Target, a lipoprotein from an unclassified Flavobacterium (possibly a single domain of it): MLIIGCHYHRANMVIKNETNRQICYSTLAKNADNKYYEIAAGGKINSHNQDSPIVRGCSDSFKIDINSYSDKLIYIAFYNTEEQQYVFKNIDSMLNTGKLKLMKYSKKELDNMNWVITYSEK

Starting binder, a nanobody (VHH): EVKLVESGGGLVQPGGSLRLSCAASGSISRLAFMGWYRQTPGKQRDLVADISRFGSTLYGDSVKGRFTISRDNTKNTVYLQMNSLKPEDTAVYYCYGVDRGVKEYWGQGTQVTVSS

A model of the two together, with the target as the first chain:
Amino acid sequence: MLIIGCHYHRANMVIKNETNRQICYSTLAKNADNKYYEIAAGGKINSHNQDSPIVRGCSDSFKIDINSYSDKLIYIAFYNTEEQQYVFKNIDSMLNTGKLKLMKYSKKELDNMNWVITYSEK
Amino acid sequence: EVKLVESGGGLVQPGGSLRLSCAASGSISRLAFMGWYRQTPGKQRDLVADISRFGSTLYGDSVKGRFTISRDNTKNTVYLQMNSLKPEDTAVYYCYGVDRGVKEYWGQGTQVTVSS
């Protein structure tokens, strides 16, 4: 019998794009030095479509891991496709110039939302 | 449509170093993670290291502290620096990638042999 090793999995979080354009997102946490780091691979979401981030290993749930983050929050950064390669190093600058929208969530908030996040621009 | 091509394998003495390279053709930005697995005959492929698009890394326990993975997005290339090599590191090393659809891509493999 083959024992299957850890793989990459879709997280049990869904991000819906309710805009008329393609958006990109990143999933982040903060460390003790107040610096953002990536906790799962984000992606592009076409207009009126949805995506789930990709987590490493056998763990496929942010529900357990969120309690281990320094401030116990998950952050979702939303930005245009052109900004993908800079986001991690430039998050404060992009926030200050309006190139990035940053949302933050506690476990309780996500539980109440059934881990479904909706992005809109109304 | 991502193709992965490894280079840098070979024969090295215990305690030596090697640097593996993996060049990706096609859009490297479509890969959520890139990295290396290794395999000895008759065994499953084991994770050596991976790196996300933003530089987040993970290492297998047996290589932690000795191996370093890095990613150069301008060259569409991922590197594995292997230091303090042991006979137990002898294996075929495969470049690996996974895209946002969780589709896996594998290189052809490169032999690393650590022997006196």

The site combined target loops bearing Tyr8, Arg10, Ala41, Ile54 and Arg56 with Glu38 on a strand and Gln84 and Phe88 in a helical region. All three binder CDRs contributed contacts. Numbering runs sequentially along each chain rather than following an antibody scheme. All structures and changes in binding were computed, not measured. Each design was built on and compared with the baseline, the best sequence up to that point.

## Design 1: Asp50Asn

Binder Asp50, in CDR2, formed a salt bridge with target Arg56 and a hydrogen bond to target Tyr8. With Asp50Asn, the complex was predicted to form far less readily, and the starting sequence remained the baseline. No reliable binding mode emerged. Asparagine is similar in size but neutral, which suggested that the charge mattered.

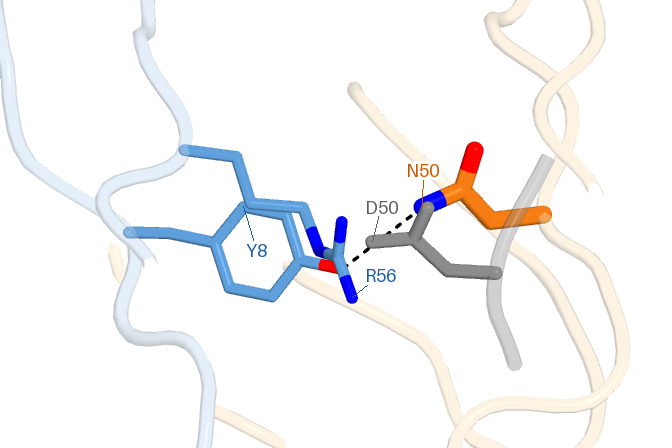
Asp50Asn with target Tyr8 and Arg56, showing the old side chain in gray, the new one in orange and target residues in blue. Throughout, dashed lines are the polar contacts of just the one model drawn; the text follows the consensus of the predictions, so the two can differ.

## Design 2: Phe33Gln

Phe33, in CDR1, lay against target Tyr8, Ala41, Ile54 and Arg56. According to the model, Phe33Gln likely diminished binding greatly, and it was discarded. The binder could not be placed with confidence. A flexible, polar side chain probably could not replace the ring's broad packing surface.

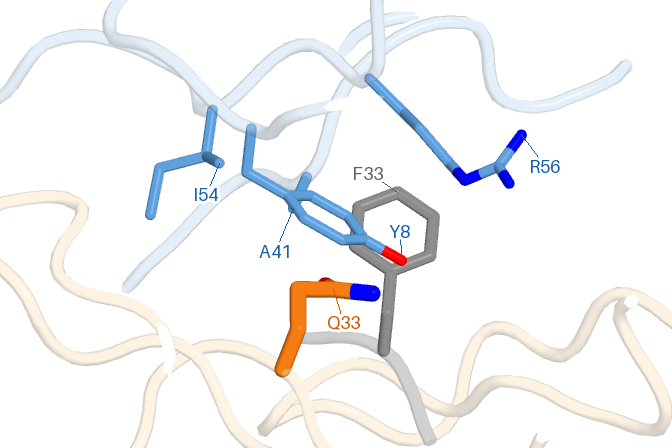
Phe33Gln with target Tyr8, Ala41, Ile54 and Arg56.

## Design 3: Leu58Gly

Leu58, in CDR2, rested against target Arg56. For Leu58Gly, predicted binding suffered, so leucine was retained. The arrangement of the complex became uncertain. Glycine may have left the arginine uncovered or loosened the binder's backbone.

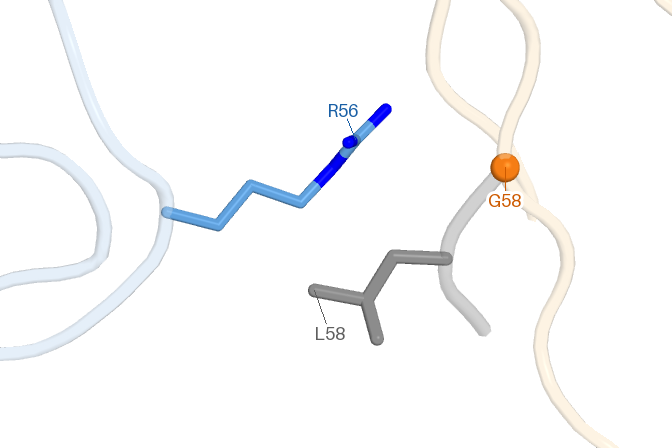
Leu58Gly with target Arg56.

## Design 4: Ala32Arg/Arg100Asn

Ala32, in CDR1, only grazed target Ala41 and Ile54. Arg100, in CDR3, lay against target Ile54 and made a backbone hydrogen bond to target Arg10. When Ala32Arg/Arg100Asn was made, computed binding went up, and this became the baseline.

The binder shifted on the target. Arg32 formed a salt bridge with target Asp51 and lay along Gly42, Gly43 and Ile54, while Asn100 made only slight contact. The new charge pair and the removal of a positive charge near target Arg10 could each have helped, but were not tested separately.

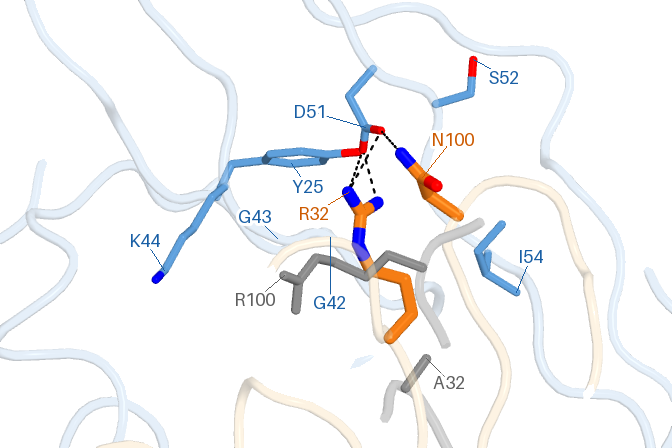
Ala32Arg/Arg100Asn with target residues including Gly42, Gly43, Asp51 and Ile54.

## Design 5: Arg53Gly

After that shift, CDR2 Arg53 sat close to target Lys44, another positive residue. Here Arg53Gly raised predicted binding and was carried forward. Gly53 only brushed target Gln84, but binder Arg32 gained a hydrogen bond to the backbone of target Lys44. Relief of charge repulsion was a likely reason, perhaps along with reduced crowding.

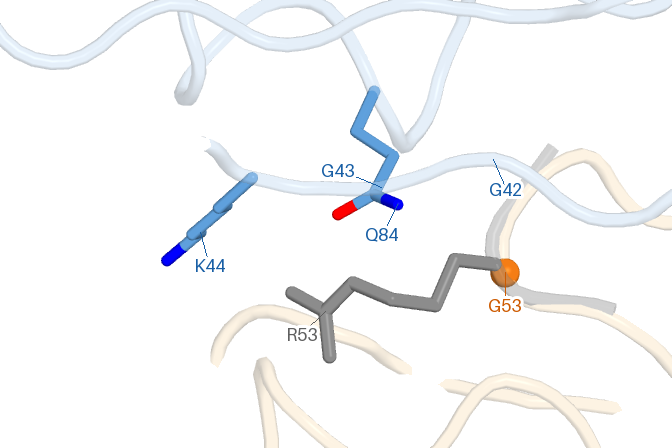
Arg53Gly with target Gly42, Gly43, Lys44 and Gln84.

## Design 6: Asp50Phe

Asp50 still bonded to target Tyr8 and Arg56. With Asp50Phe, the complex was expected to form much less readily, and the baseline stood. The model gave no dependable structure. A bulky, nonpolar ring could supply neither the salt bridge nor the hydrogen bond, which probably explained the loss.

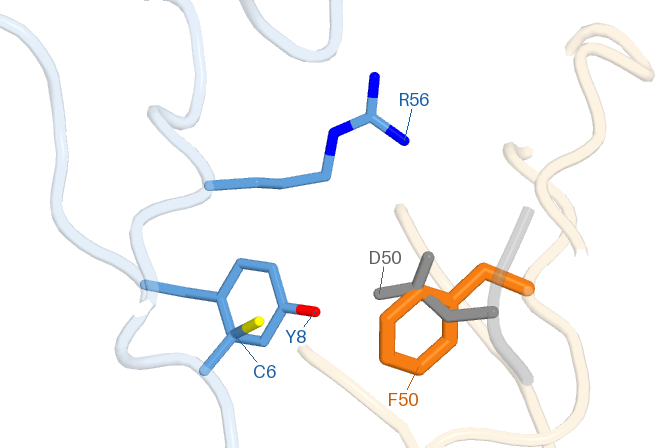
Asp50Phe with target Cys6, Tyr8 and Arg56.

## Design 7: Phe54Tyr

Phe54, in CDR2, occupied a largely hydrophobic patch formed by target Ser26, Leu28, Glu38, Val87, Phe88 and Ile91. The model indicated that Phe54Tyr likely had little effect on binding, and it was not adopted. Tyrosine kept these contacts except Ile91. The ring apparently did the work, and the hydroxyl added no evident bond.

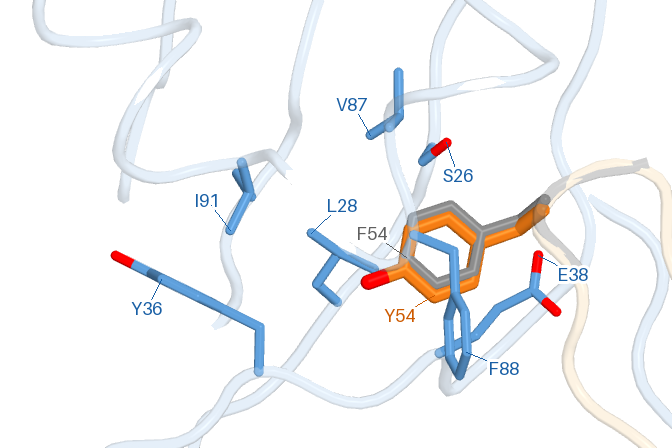
Phe54Tyr with target residues including Leu28, Glu38, Val87, Phe88 and Ile91.

## Design 8: Phe33Ile

Phe33 continued to span target Tyr8, Ala41, Ile54 and Arg56. In the case of Phe33Ile, modelled binding suffered, and phenylalanine stayed. The isoleucine did not reach target Ile54, and binder Arg32 lost its backbone partner at target Lys44 and approached the like-charged Arg10. Hydrophobicity alone seemed insufficient without a ring's reach and flat shape.

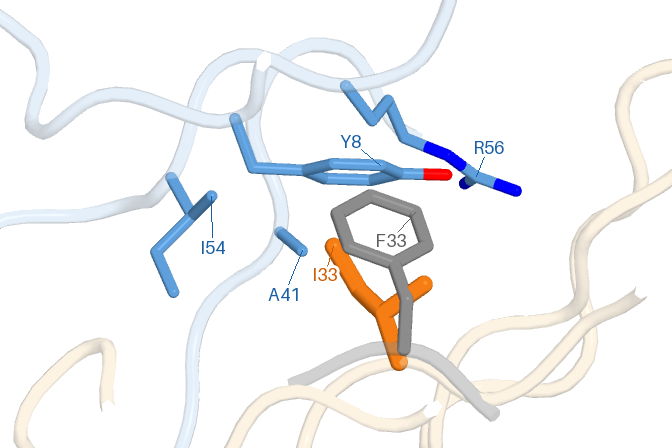
Phe33Ile with target Tyr8, Ala41, Ile54 and Arg56.

## Design 9: Tyr96Pro

Tyr96, at the base of CDR3, contacted and hydrogen-bonded to target Tyr8. When Tyr96Pro was introduced, predicted binding stayed about level, and the baseline was unchanged. Proline lost the Tyr8 interaction, while binder Glu104 and Trp106 gained contact with target Ile4. Either the tyrosine contributed little or the new packing compensated.

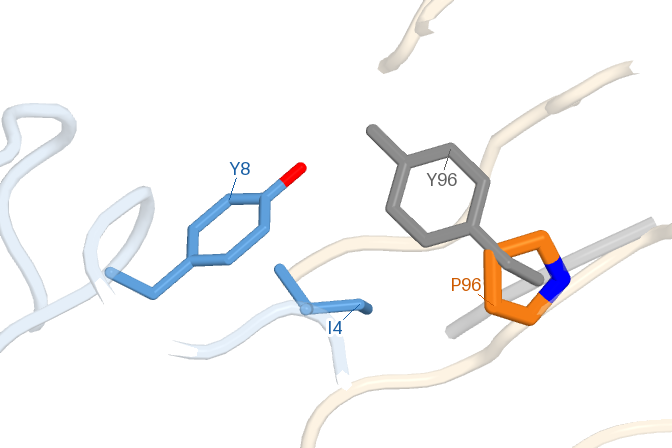
Tyr96Pro with target Ile4 and Tyr8.

## Design 10: Asp50Ser/Tyr96Val

Both original residues hydrogen-bonded to target Tyr8, and Asp50 also paired with target Arg56. Here Asp50Ser/Tyr96Val sharply lowered computed binding and was dropped. No trustworthy complex was obtained. Earlier results at both positions made the lost aspartate the likelier cause, although neither substitution was tested alone.

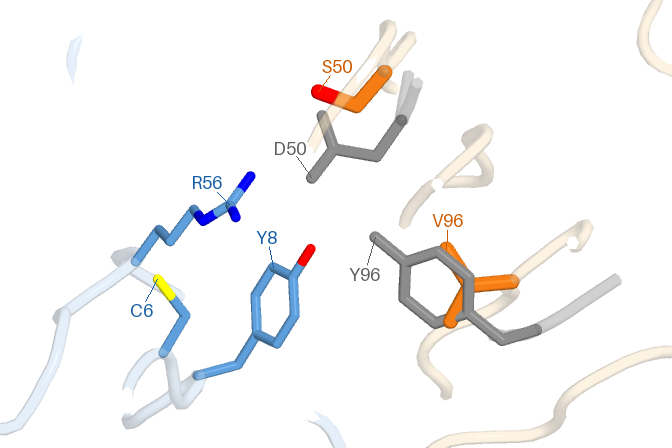
Asp50Ser/Tyr96Val with target Cys6, Tyr8 and Arg56.

## Design 11: Leu58Phe

Leu58 lay against target Arg56. With Leu58Phe, the complex was predicted to form about as readily, and leucine was kept. The ring preserved that contact and reached target Cys6, while binder Tyr96 lost its hydrogen bond to target Tyr8. Taken with the glycine result, this suggested that the position needed nonpolar bulk but no particular shape.

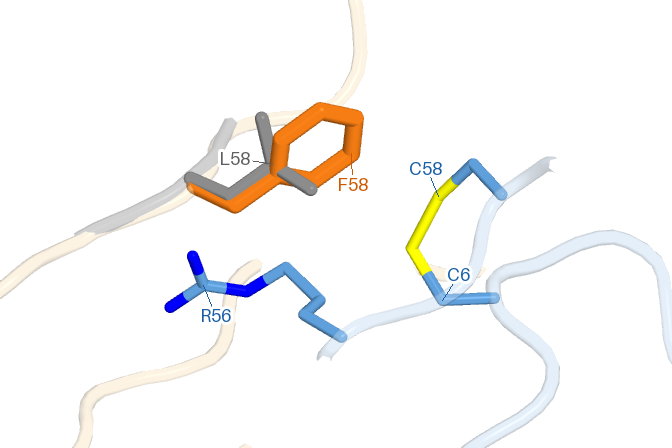
Leu58Phe with target Cys6, Arg56 and Cys58.

## Design 12: Phe33Tyr

Phe33 met target Tyr8, Ala41, Ile54 and Arg56 through packing alone. By the model's account, Phe33Tyr likely enhanced binding, and it entered the baseline. Tyrosine retained the packing and added hydrogen bonds to the backbone of target Ala41 and Ile54. The ring probably held its hydroxyl where the target's main chain offered polar partners.

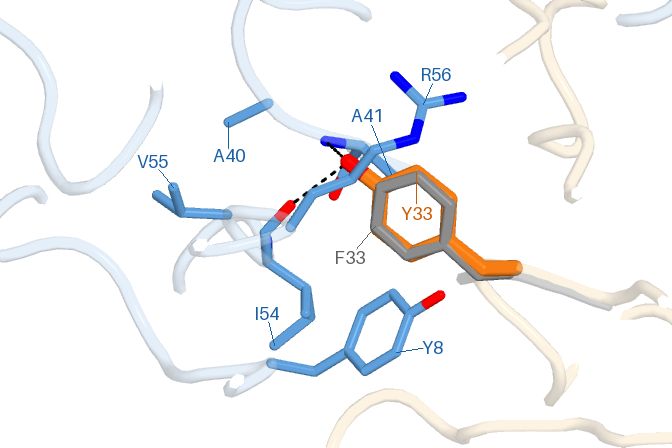
Phe33Tyr with target residues including Tyr8, Ala41, Ile54 and Arg56.

## Design 13: Arg30Ser

Arg30, in CDR1, had no persistent contact with the target. For Arg30Ser, predicted binding was essentially unaffected, and the substitution was not retained. Serine also stayed clear of the target, consistent with a position outside the interface.

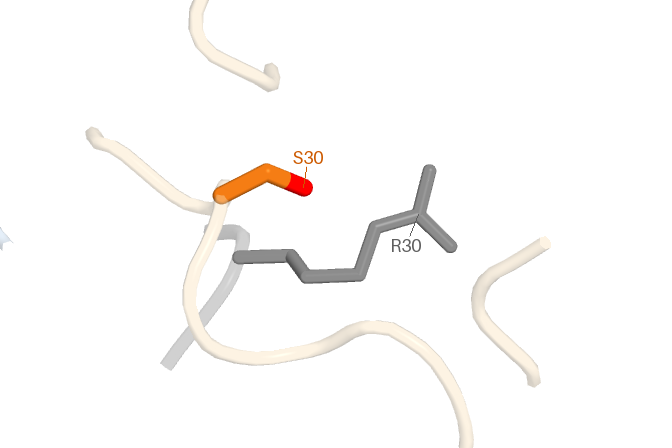
Arg30Ser, with no target residue near enough to draw.

## Design 14: Ser52Asp/Gly101Tyr

Ser52, in CDR2, hydrogen-bonded to target Glu38, and Gly101, in CDR3, grazed target Arg10. When Ser52Asp/Gly101Tyr was made, modelled binding went down steeply, and the pair was rejected. Asp52 placed a negative charge beside target Glu38, and binder Ser56 lost its hydrogen bond to that residue. Tyr101 made only marginal contact. Repulsion was the plausible cause, though a cost from replacing the flexible glycine could not be excluded.

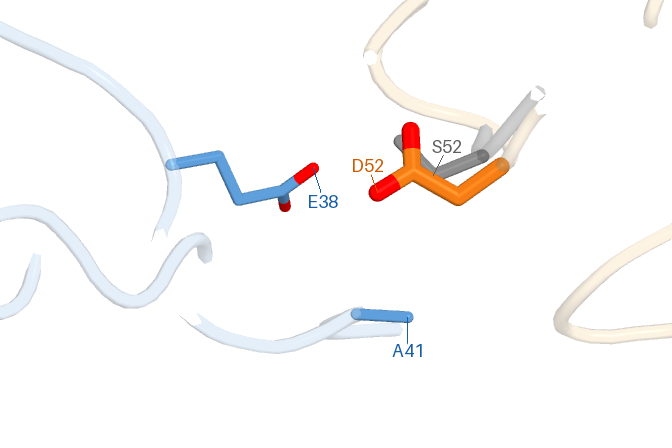
Ser52Asp with target Glu38 and Ala41.

## Design 15: Tyr33Arg

Tyr33 combined ring packing with hydrogen bonds to the backbone of target Ala41 and Ile54. Here Tyr33Arg greatly lowered predicted binding, so tyrosine remained. The binder's position was left unresolved. Arginine removed the ring and probably brought a positive charge too near target Arg56.

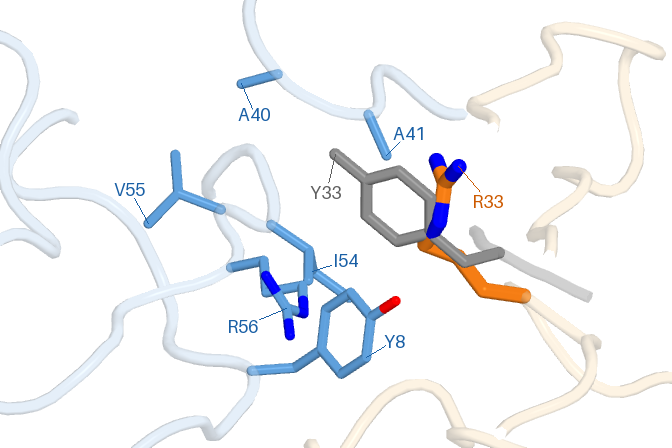
Tyr33Arg with target residues including Tyr8, Ala41, Ile54 and Arg56.

## Design 16: Tyr96Phe/Val102Tyr

Both CDR3 residues contacted target Tyr8, and Val102 also met target His9. With Tyr96Phe/Val102Tyr, the complex was expected to form far less readily, and the baseline held. Phe96 stayed on Tyr8, but Tyr102 lay against target Arg10 and Ile54 instead. Binder Arg32 and Asn100 lost their hydrogen bonds to target Lys44 and Arg10, respectively. The larger residue at 102 may have disturbed the fit, but its effect was not isolated.

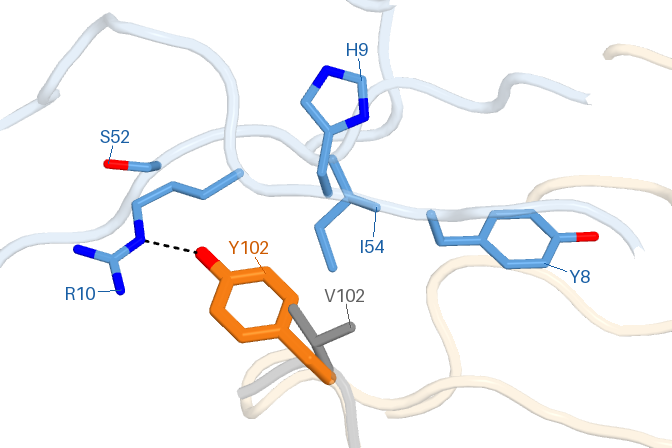
Val102Tyr with target residues including Tyr8, His9, Arg10 and Ile54.

## Design 17: Gly53Glu/Asn100Glu

Gly53 lightly touched target Gln84, and the backbone of Asn100 hydrogen-bonded to target Arg10. According to the model, Gly53Glu/Asn100Glu likely weakened binding severely, and it was discarded. Glu100 kept the backbone bond, but neither glutamate formed a salt bridge. Binder Arg32 lost its contacts with target Gly42, Gly43 and Lys44. Crowding at 53 or an acid near target Asp51 might have been responsible.

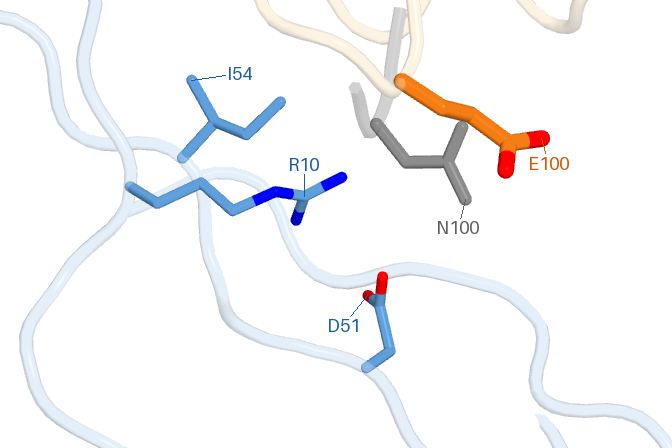
Asn100Glu with target Arg10, Asp51 and Ile54.

## Design 18: Ile28Thr

Ile28, in CDR1, made no lasting contact with the target. In the case of Ile28Thr, predicted binding improved, and this became the baseline. Threonine also remained away from the target. In the binder framework, Arg71 gained a backbone hydrogen bond to target Gln85, and Asn73 met target Gln84. Any effect was presumably indirect, as the contacts at position 28 did not explain it.

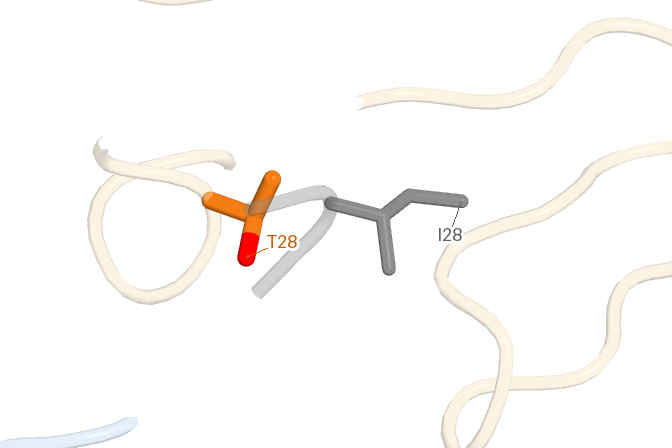
Ile28Thr, with no target residue near enough to draw.

## Design 19: Asp50Phe

In the updated baseline, Asp50 still engaged target Tyr8 and Arg56. When Asp50Phe was made in this background, computed binding went down heavily, and aspartate was retained. Again no credible complex emerged, suggesting that the gains elsewhere could not replace its interactions.

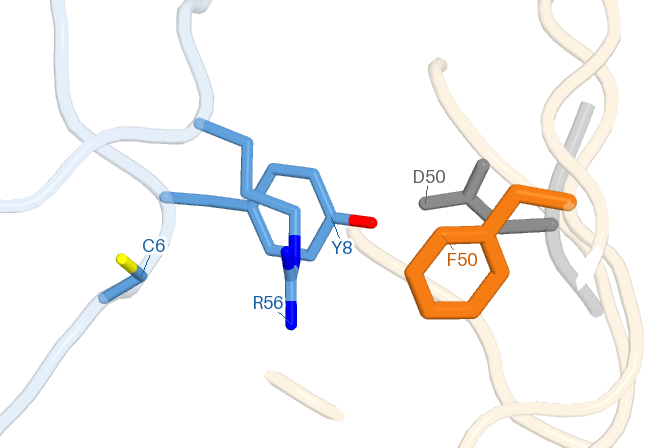
Asp50Phe with target Cys6, Tyr8 and Arg56.

## Best design and target preferences

The best design carried Ile28Thr/Ala32Arg/Phe33Tyr/Arg53Gly/Arg100Asn. It had a confidently modelled interface and was predicted to bind far better than the starting nanobody.

Final sequence: EVKLVESGGGLVQPGGSLRLSCAASGSTSRLRYMGWYRQTPGKQRDLVADISGFGSTLYGDSVKGRFTISRDNTKNTVYLQMNSLKPEDTAVYYCYGVDNGVKEYWGQGTQVTVSS

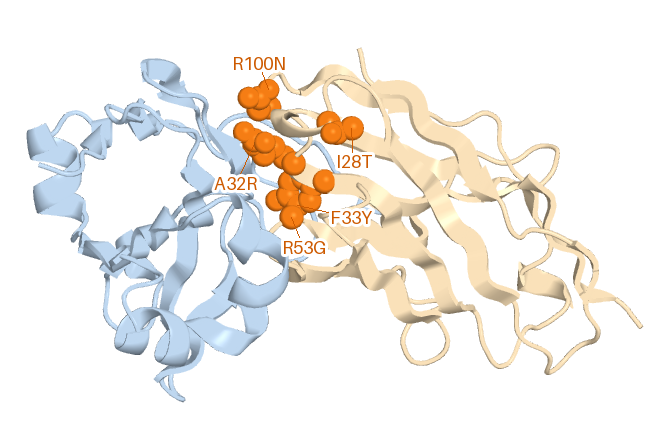
The final complex, with the target in pale blue, the binder in pale orange and side chains that differ from the start as orange spheres.

The predictions favored an interface centered on target Tyr8 and Arg56. These were best served by aspartate at binder position 50, nonpolar bulk at 58 and an aromatic ring at 33, preferably tyrosine for its hydrogen bonds to the target backbone. Either phenylalanine or tyrosine at binder 54 suited the hydrophobic patch around target Phe88.

Around this core, the favored binder had Arg32 paired with target Asp51, a neutral Asn100, Ser52 bonded to target Glu38, glycine at 53 and a compact Val102. Evidence for most of these came from paired substitutions. Thr28 helped for unclear reasons, while positions 30 and 96 each tolerated a marked change.

The predictions disfavored removing the charge at binder 50, the ring at 33 or the side chain at 58. They also argued against placing like charges beside target Lys44 or Arg56 and, less certainly, beside target Glu38.